Fitting a nanobody to a greasy helix beside a basic loop

The target is gp41, a FluMu protein of a Mu-like prophage from Betaproteobacteria, and the binder is a nanobody. The site poses two chemical problems side by side. One part is a helix face where small greasy residues sit among acidic ones, which calls for nonpolar side chains of the right size and a well-placed positive charge. The other is a strongly basic stretch, which calls for negative charge and for aromatic side chains that can lie against long, charged ones. Whether a mutation strengthens, weakens or preserves binding is judged here by computation, as are all the structures; nothing is measured.

Target sequence: MNETIKGELKYGVEFPAGSEQYHYDFEMRLGTVEDHIDVYERPDILGGGVSNMRVNTALLALCLVSLGTVPTESITPELLGSAVSDDFDLLQAAQDALKKKRLRPKPESGSAKSDSQPPSSDSTESGKSDSAA
Starting binder sequence: EVQLVESGGGLVQTGGSLRLSCTASGSISTLKVIGWYRQVPGTQYELVAGILLGYMIIYEDSVKGRFTISRDNAKNTLYLQMNSLKPEDTGMYYCAGFRSSDDPDSWGQGTQVTVSS

Predicted complex (target, then binder):
Amino acid sequence: MNETIKGELKYGVEFPAGSEQYHYDFEMRLGTVEDHIDVYERPDILGGGVSNMRVNTALLALCLVSLGTVPTESITPELLGSAVSDDFDLLQAAQDALKKKRLRPKPESGSAKSDSQPPSSDSTESGKSDSAA
Amino acid sequence: EVQLVESGGGLVQTGGSLRLSCTASGSISTLKVIGWYRQVPGTQYELVAGILLGYMIIYEDSVKGRFTISRDNAKNTLYLQMNSLKPEDTGMYYCAGFRSSDDPDSWGQGTQVTVSS
């Protein structure tokens, strides 16, 4: 199952350039290690001297499944480079939300079952239960 | 790290309603992402509903129109109103969030929702 998030950009991205046609609806998939590799192998990035913002913009462009009616091949880092920063932040938040689907829930901090209490020389004989579950 | 505690789960009949609450130990208004995830047996976690950057609300397709996420920043509480419940909504529901990509994720311990047919 493709794990995606559908959302709407706040300010939108113009395409084609100069057309005053703005695109808002997006679908974002989770980026993978292979996507990161593809980004770093781009000629304009591989040579170095680029900012993290340039790299992250390229990653987001690669992970957009759709953006309005923009043809998939036209969803480029250059296109996303024209976005208002609020919309860049939204796309990044969508990535972060997708990542959380892969995380295991943490045990509640109040659960004492995972910790053996070290013995205390002054321990009250509170009687440690046998390894009862 | 923000601690999250869920409540409001329970057993309900098909077509019924439940309201889940998630109370945070700190401000939820600054969380970049906060939302409800659920685990259905045998599957990965689903993002049921979330609030991104404090304004973008997203829903999983199967719950749109039936579930409503909301928050009360003064009470540091996130809500999930669940209407028209179906048996496939059964699962453990978790509140989760974080302030930035570099901060540790915060998860609650979960609250069980069981929808009987």

Residues are numbered sequentially along each chain. In the starting model, the binder's Leu52 and Leu53 cover the target's Leu90 and Ala93, while its Lys32 pairs with the target's Asp96. The binder's Phe98, Tyr37, Tyr45 and Trp107 line the basic stretch from the target's Lys100 to Pro105. Each candidate below is compared with the parent, meaning the best design so far.

The first candidate is K32Y/Y55G. In the parent, Lys32 in CDR1 rests on the target's Ala93 and forms a salt bridge with Asp96, while Tyr55 in CDR2 lies against the target's Lys10. The K32Y/Y55G variant binds the target much worse, probably. The model finds no trustworthy placement for either new side chain. A likely reason is that tyrosine cannot replace the positive charge facing Asp96, but the two mutations are not separated. The parent stays.

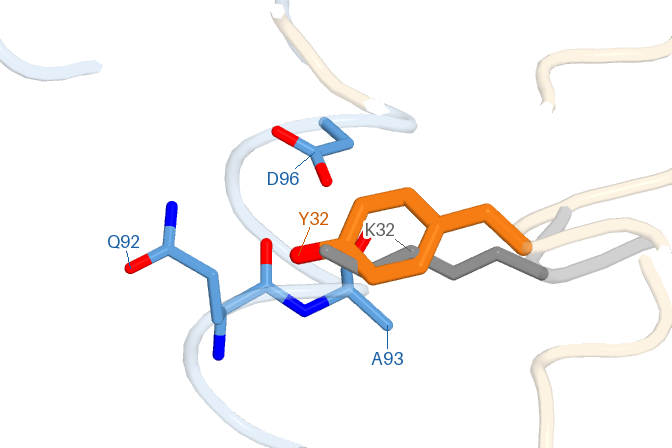
Close-up of K32Y laid onto the earlier design's pose, with the old side chain gray, the new one orange and the target's Gln92, Ala93 and Asp96 blue. Here and below, any dashes link polar atoms that lie close in one sampled model; the text follows the consensus of the predictions, so the two can differ.

The next candidate, I58E/F98Y, alters CDR2 and CDR3. Ile58 packs on the target's Ile5, and Phe98 packs on the target's Asp96 and Lys100. Predicted effect on affinity, I58E/F98Y: strongly detrimental. Again no reliable placement emerges. Glutamate puts a charge where a greasy side chain met another, which is a plausible cause, though F98Y may share the blame. The parent is unchanged.

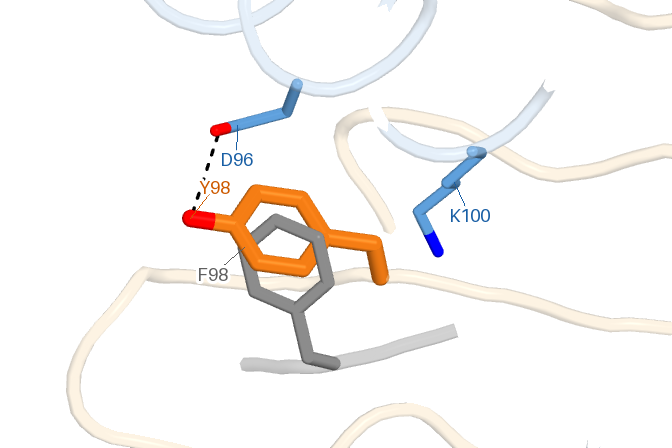
Close-up of F98Y with the target's Asp96 and Lys100.

L53F/D105I comes next. Leu53 in CDR2 packs on the target's Asp89, Leu90 and Ala93; Asp105 in CDR3 pairs with the target's Lys100 and also touches Leu103. Carrying L53F/D105I, the binder is probably no different from the parent, which is kept. Phe53 holds all three of leucine's contacts, while Ile105 keeps only the packing on Lys100. The binder shifts, and the Tyr37 side chain now hydrogen-bonds to the backbone of the target's Lys100 instead of Ala97. Phenylalanine is still nonpolar, which probably helps it stand in for leucine.

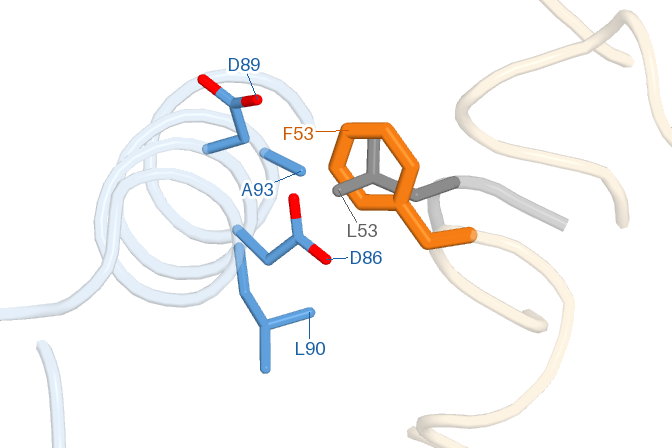
Close-up of L53F with the target's Asp86, Asp89, Leu90 and Ala93.

The following candidate is L52R/F98E. Leu52 in CDR2 sits on the target's Leu90, Ala93 and Ala94, and Phe98 again covers Asp96 and Lys100. It seems that L52R/F98E, when placed in the parent, is highly unfavorable to predicted binding. The model cannot settle either residue. Arginine brings charge and bulk to a small greasy patch, and that probably costs a good deal, but the share of F98E is unknown. The parent stays.

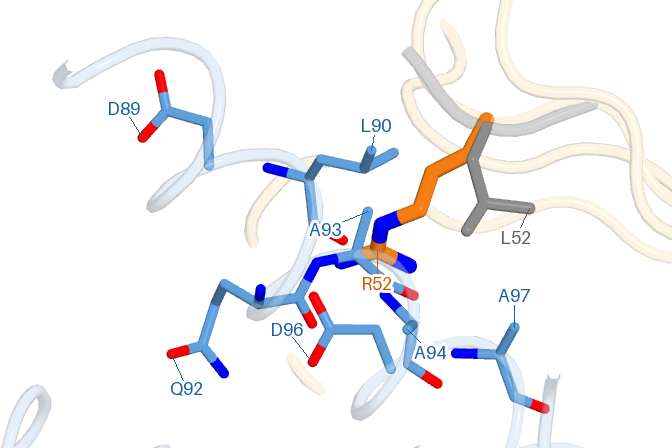
Close-up of L52R laid onto the earlier design's pose, with the target's Asp89, Leu90, Gln92, Ala93, Ala94, Asp96 and Ala97.

L53Y/F98M returns to two familiar positions: Leu53, on the target's Asp89, Leu90 and Ala93, and Phe98, on Asp96 and Lys100. The L53Y/F98M variant binds the target much worse, probably. No dependable contacts can be read for Tyr53 or Met98. Tyrosine adds a polar group and extra size where leucine was buried against greasy neighbors, while methionine gives up an aromatic ring; either could matter. The parent remains.

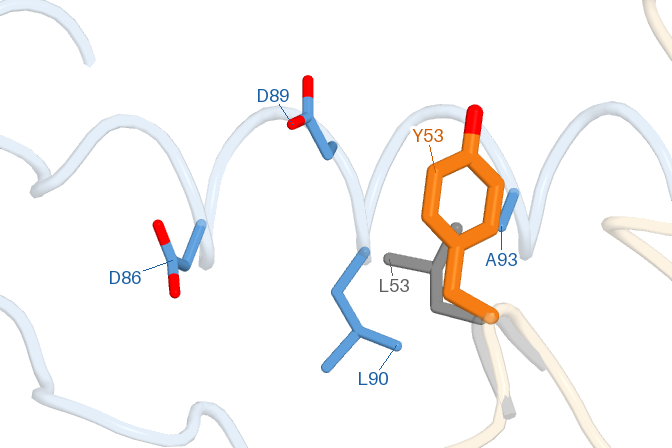
Close-up of L53Y laid onto the earlier design's pose, with the target's Asp86, Asp89, Leu90 and Ala93.

S101N is a single mutation in CDR3, where Ser101 only grazes the target's Asp96. Predicted effect on affinity, S101N: none expected. Asn101 grazes Asp96 and Lys99, just as lightly. One small polar side chain replaces another at the margin of the contact, so little is probably at stake. The parent is kept.

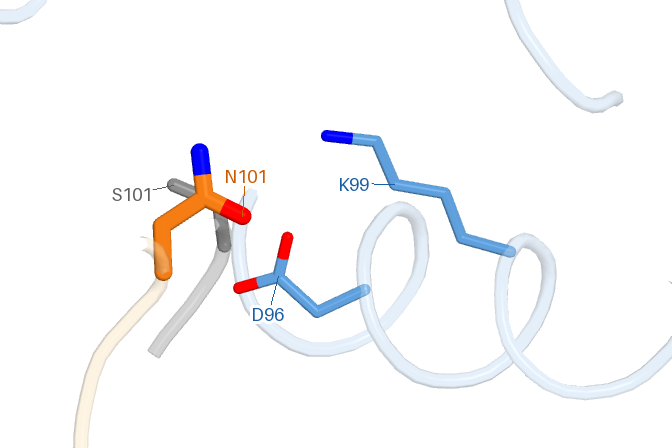
Close-up of S101N with the target's Asp96 and Lys99.

K32R/P104A pairs a charged position with a quiet one. Lys32 rests on the target's Ala93 and pairs with Asp96; Pro104 in CDR3 has no lasting contact with the target. Carrying K32R/P104A, the binder is probably no different from the parent, which stays. Arg32 keeps the salt bridge but loses the packing on Ala93, and Ala104 still touches nothing steadily. The preserved positive charge is the likely reason that the change at position 32 is tolerated.

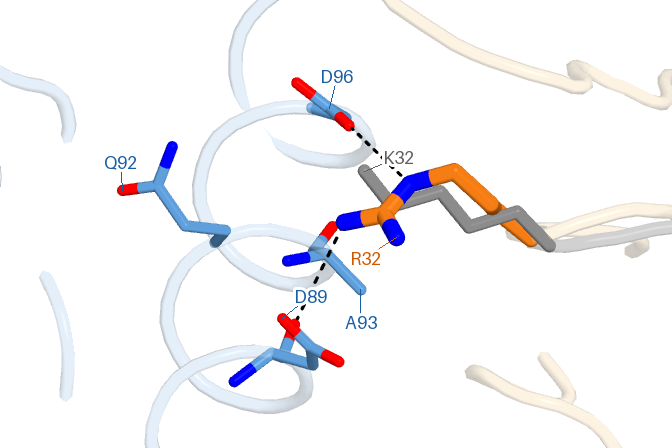
Close-up of K32R, the old binder laid onto the new pose, with the target's Asp89, Gln92, Ala93 and Asp96.

S100A/P104Y changes two CDR3 residues, neither of which has a steady contact with the target in the parent. It seems that S100A/P104Y, when placed in the parent, is favorable to predicted binding. This candidate becomes the new parent. Ala100 only skims the target's Asp96, and Tyr104 makes no lasting contact, so their own contacts do not explain the gain. The binder does shift: the Tyr37 side chain hydrogen-bonds to the backbone of the target's Lys100 and packs on Leu103, and Tyr45 gains a backbone-to-backbone hydrogen bond with Leu103. That closer engagement of the basic stretch may be the source, but the two mutations cannot be credited separately.

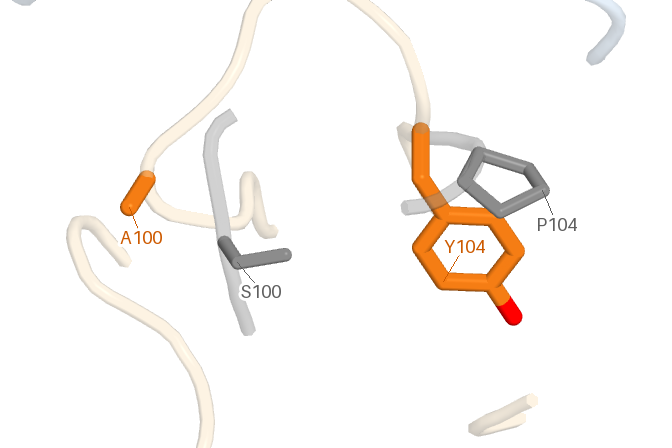
Close-up of S100A and P104Y, the old binder laid onto the new pose, with no target residue close enough to be drawn.

In the new parent, D102G removes a CDR3 acid that has no steady contact with the target. The D102G variant binds the target worse, probably. Gly102 touches nothing steadily either, yet the binder moves. Lys32 loses both its packing on the target's Ala93 and its salt bridge with Asp96, and the Tyr37 hydrogen bond returns from the backbone of Lys100 to that of Ala97. The lost charge pair plausibly accounts for some of the decline. The parent stays.

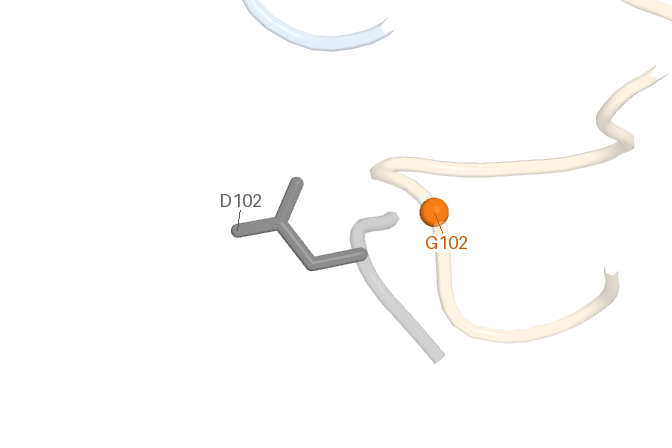
Close-up of D102G, the old binder laid onto the new pose, with no target residue close enough to be drawn.

S101N is now tried in the new parent, where Ser101 has no steady contact with the target. Predicted effect on affinity, S101N: detrimental, unlike in the earlier parent. Asn101 grazes the target's Asp96, but the binder shifts and loses the Tyr37 contacts with Lys100 and Leu103, along with the Tyr45 backbone bond to Leu103. The larger side chain perhaps disturbs an arrangement that this parent relies on. The parent is kept.

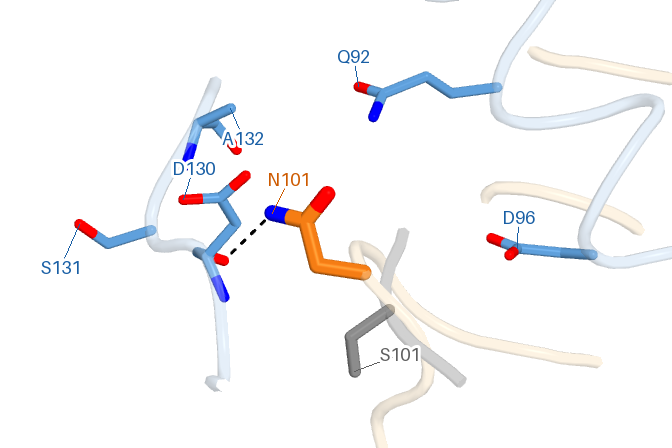
Close-up of S101N, the old binder laid onto the new pose, with the target's Gln92, Asp96, Asp130, Ser131 and Ala132.

D105G removes a CDR3 side chain that looks busy: Asp105 forms a salt bridge with the target's Lys100, and it packs on Ser116 and hydrogen-bonds to that residue's backbone. Carrying D105G, the binder is probably no different from the parent, which remains in place. Gly105 holds none of these contacts, and Trp107 also loses its packing on the target's Pro119. The salt bridge probably adds little overall, which agrees with the earlier tolerance of isoleucine here.

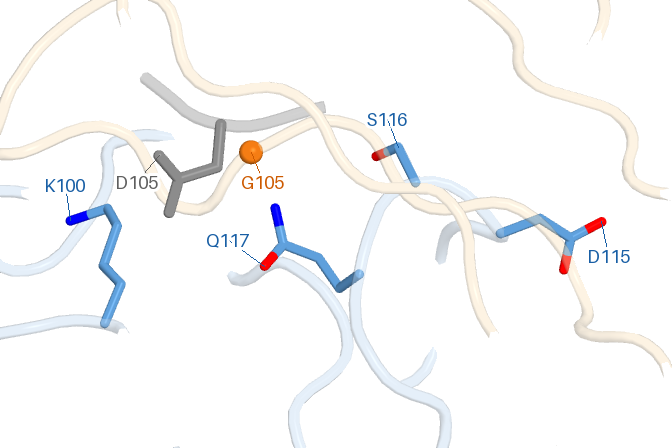
Close-up of D105G with the target's Lys100, Asp115, Ser116 and Gln117.

L53W tests CDR2 position 53 alone. Leu53 still packs on the target's Asp89, Leu90 and Ala93. It seems that L53W, when placed in the parent, is highly unfavorable to predicted binding. The model offers no credible placement for Trp53. Its side chain is much larger than leucine's and is probably too big for this part of the helix face. The parent stays.

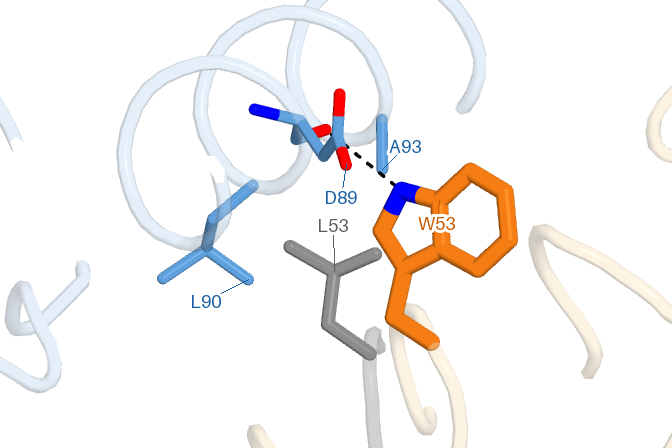
Close-up of L53W with the target's Asp89, Leu90 and Ala93.

I57T changes a CDR2 residue that makes no steady contact with the target. The I57T variant binds the target better, probably, and it becomes the new parent. Thr57 only brushes the target's Lys6, and after a shift Tyr94 loses its packing on Pro119. These contacts do not explain the gain. A polar side chain may simply suit a spot near a lysine better than a greasy one that covers nothing.

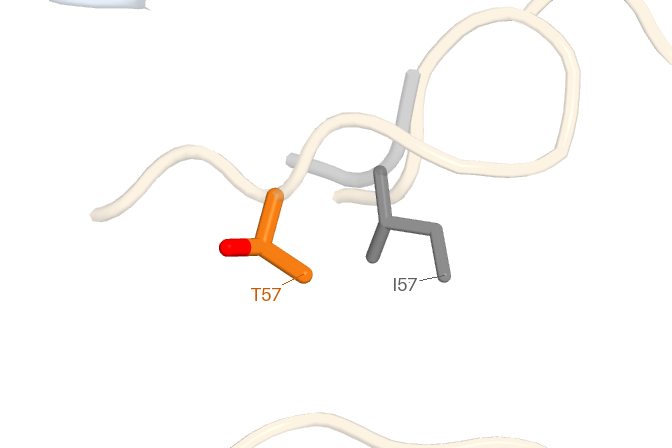
Close-up of I57T, with no target residue close enough to be drawn.

F98S/D102G works on CDR3 in this newest parent. Phe98 packs on the target's Asp96 and Lys100, while Asp102 lightly touches Lys100 and Ser129. Predicted effect on affinity, F98S/D102G: detrimental. Ser98 has no steady contact. The backbone of Gly102 hydrogen-bonds to Lys100, but Lys32 loses its contacts with Ala93 and Asp96, and Leu52 loses Ala94. D102G alone was unfavorable in the previous parent, so it probably contributes here; what F98S adds is unclear. The parent is unchanged.

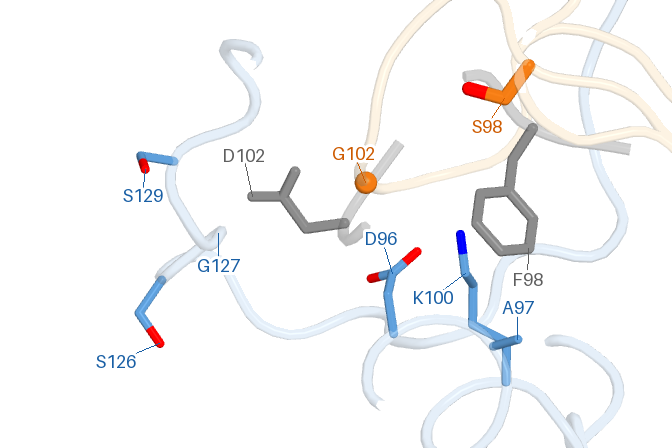
Close-up of F98S and D102G with the target's Asp96, Ala97, Lys100, Ser126, Gly127 and Ser129.

Y104W/D105F alters two neighboring CDR3 residues, neither in steady contact with the target in this parent. Carrying Y104W/D105F, the binder is probably no different from the parent, which is kept. Trp104 now packs on the target's Lys100 and Leu103, while Phe105 still finds no partner. The added aromatic packing brings no predicted gain, and the contacts do not say why.

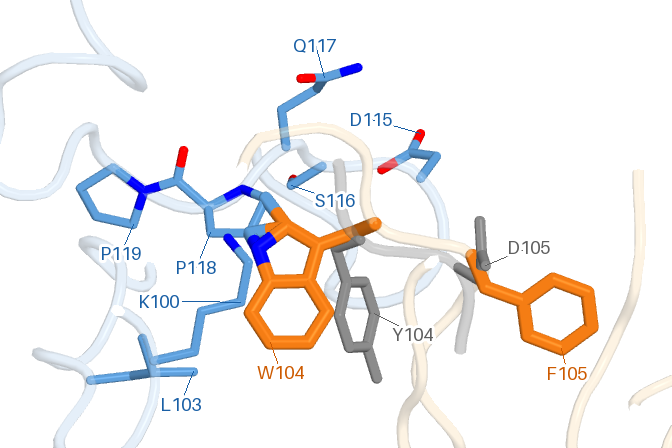
Close-up of Y104W and D105F with the target's Lys100, Leu103, Asp115, Ser116, Gln117, Pro118 and Pro119.

L53S/Y55F changes two CDR2 residues. Leu53 packs on the target's Asp89, Leu90 and Ala93, and Tyr55 on Lys10 and Leu90. It seems that L53S/Y55F, when placed in the parent, is highly unfavorable to predicted binding. Ser53 merely skims its three former partners, whereas Phe55 keeps both of its own. Suspicion therefore falls on the small, polar serine, though the pair is never split. The parent stays.

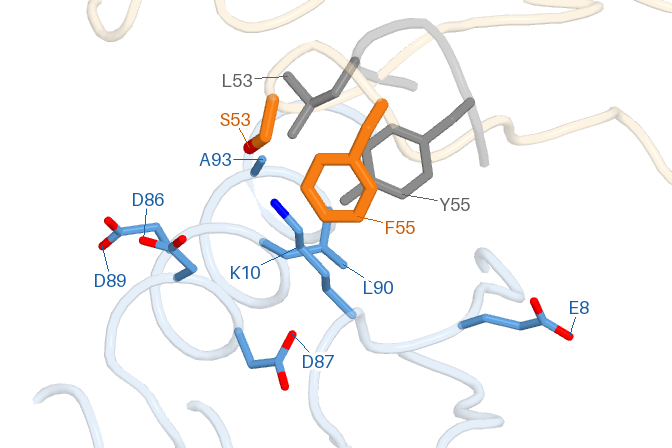
Close-up of L53S and Y55F with the target's Glu8, Lys10, Asp86, Asp87, Asp89, Leu90 and Ala93.

R99Q/S106N touches two CDR3 residues without steady target contacts. The R99Q/S106N variant binds the target about equally well, probably. Gln99 and Asn106 make no steady contacts either, so there is little to gain or lose. The parent remains.

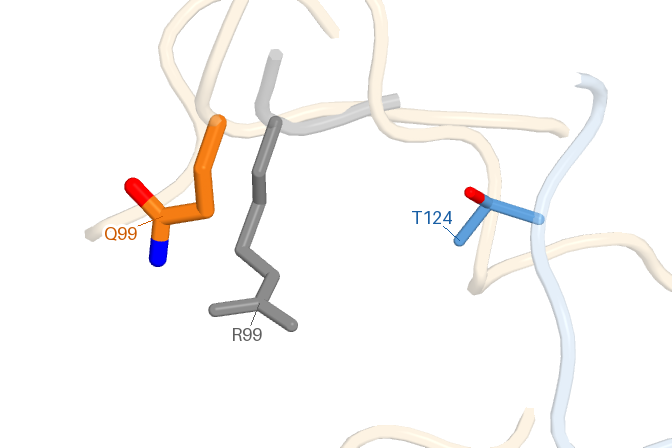
Close-up of R99Q with the target's Thr124.

D102G is then tried alone in the current parent, where Asp102 lightly touches the target's Lys100 and Ser129. Predicted effect on affinity, D102G: detrimental, as in the previous parent. Gly102 has no steady contact, and the binder shifts. Losing a negative charge near a basic stretch is a plausible reason. The parent stays.

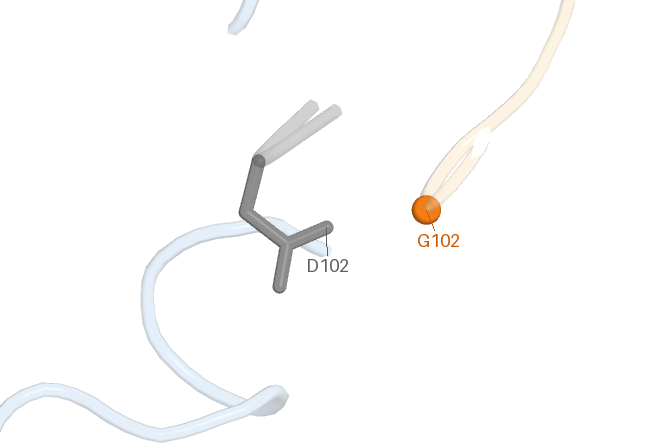
Close-up of D102G, the old binder laid onto the new pose, with no target residue close enough to be drawn.

The best design overall is therefore the starting binder carrying S100A, P104Y and I57T. It is predicted to bind much more strongly than the start, and its modelled interface is held with moderate confidence.

Final binder sequence: EVQLVESGGGLVQTGGSLRLSCTASGSISTLKVIGWYRQVPGTQYELVAGILLGYMTIYEDSVKGRFTISRDNAKNTLYLQMNSLKPEDTGMYYCAGFRASDDYDSWGQGTQVTVSS

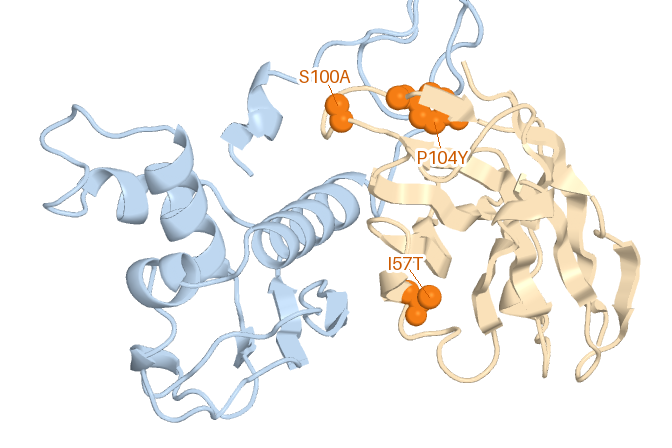
The whole final complex, with the target pale blue, the binder pale orange and the side chains that differ from the start shown as orange spheres.

What does this target want from a binder? Against the helix, the predictions favor nonpolar side chains of moderate size at binder positions 52 and 53, covering the target's Leu90 and Ala93. At 53, phenylalanine appears tolerable, tryptophan is too much, and tyrosine and serine appear only in pairs that fare badly. Position 32 wants a positive charge facing the target's Asp96; arginine seems to serve as well as lysine.

Along the basic stretch, the final model relies on Tyr37, Tyr45 and Trp107 around the target's Leu103, and on Glu46 and Glu60 pairing with its Arg102, with Glu60 also reaching Lys101. None of these five was varied, so their value is inferred from contacts alone. Phe98 looks worth keeping, since every candidate that replaces it is predicted to be weaker, but each also carries another mutation. Asp102 has firmer support: glycine alone is unfavorable in two parents. Asp105, by contrast, seems dispensable despite its charge.

Residues with few contacts still matter. Threonine at 57 is favored on its own, tyrosine at 104 is favored only together with alanine at 100, and serine at 101 is best left alone in the improved binder. The predictions advise against putting charge into the greasy contacts, overfilling position 53, or judging a residue only by what it touches.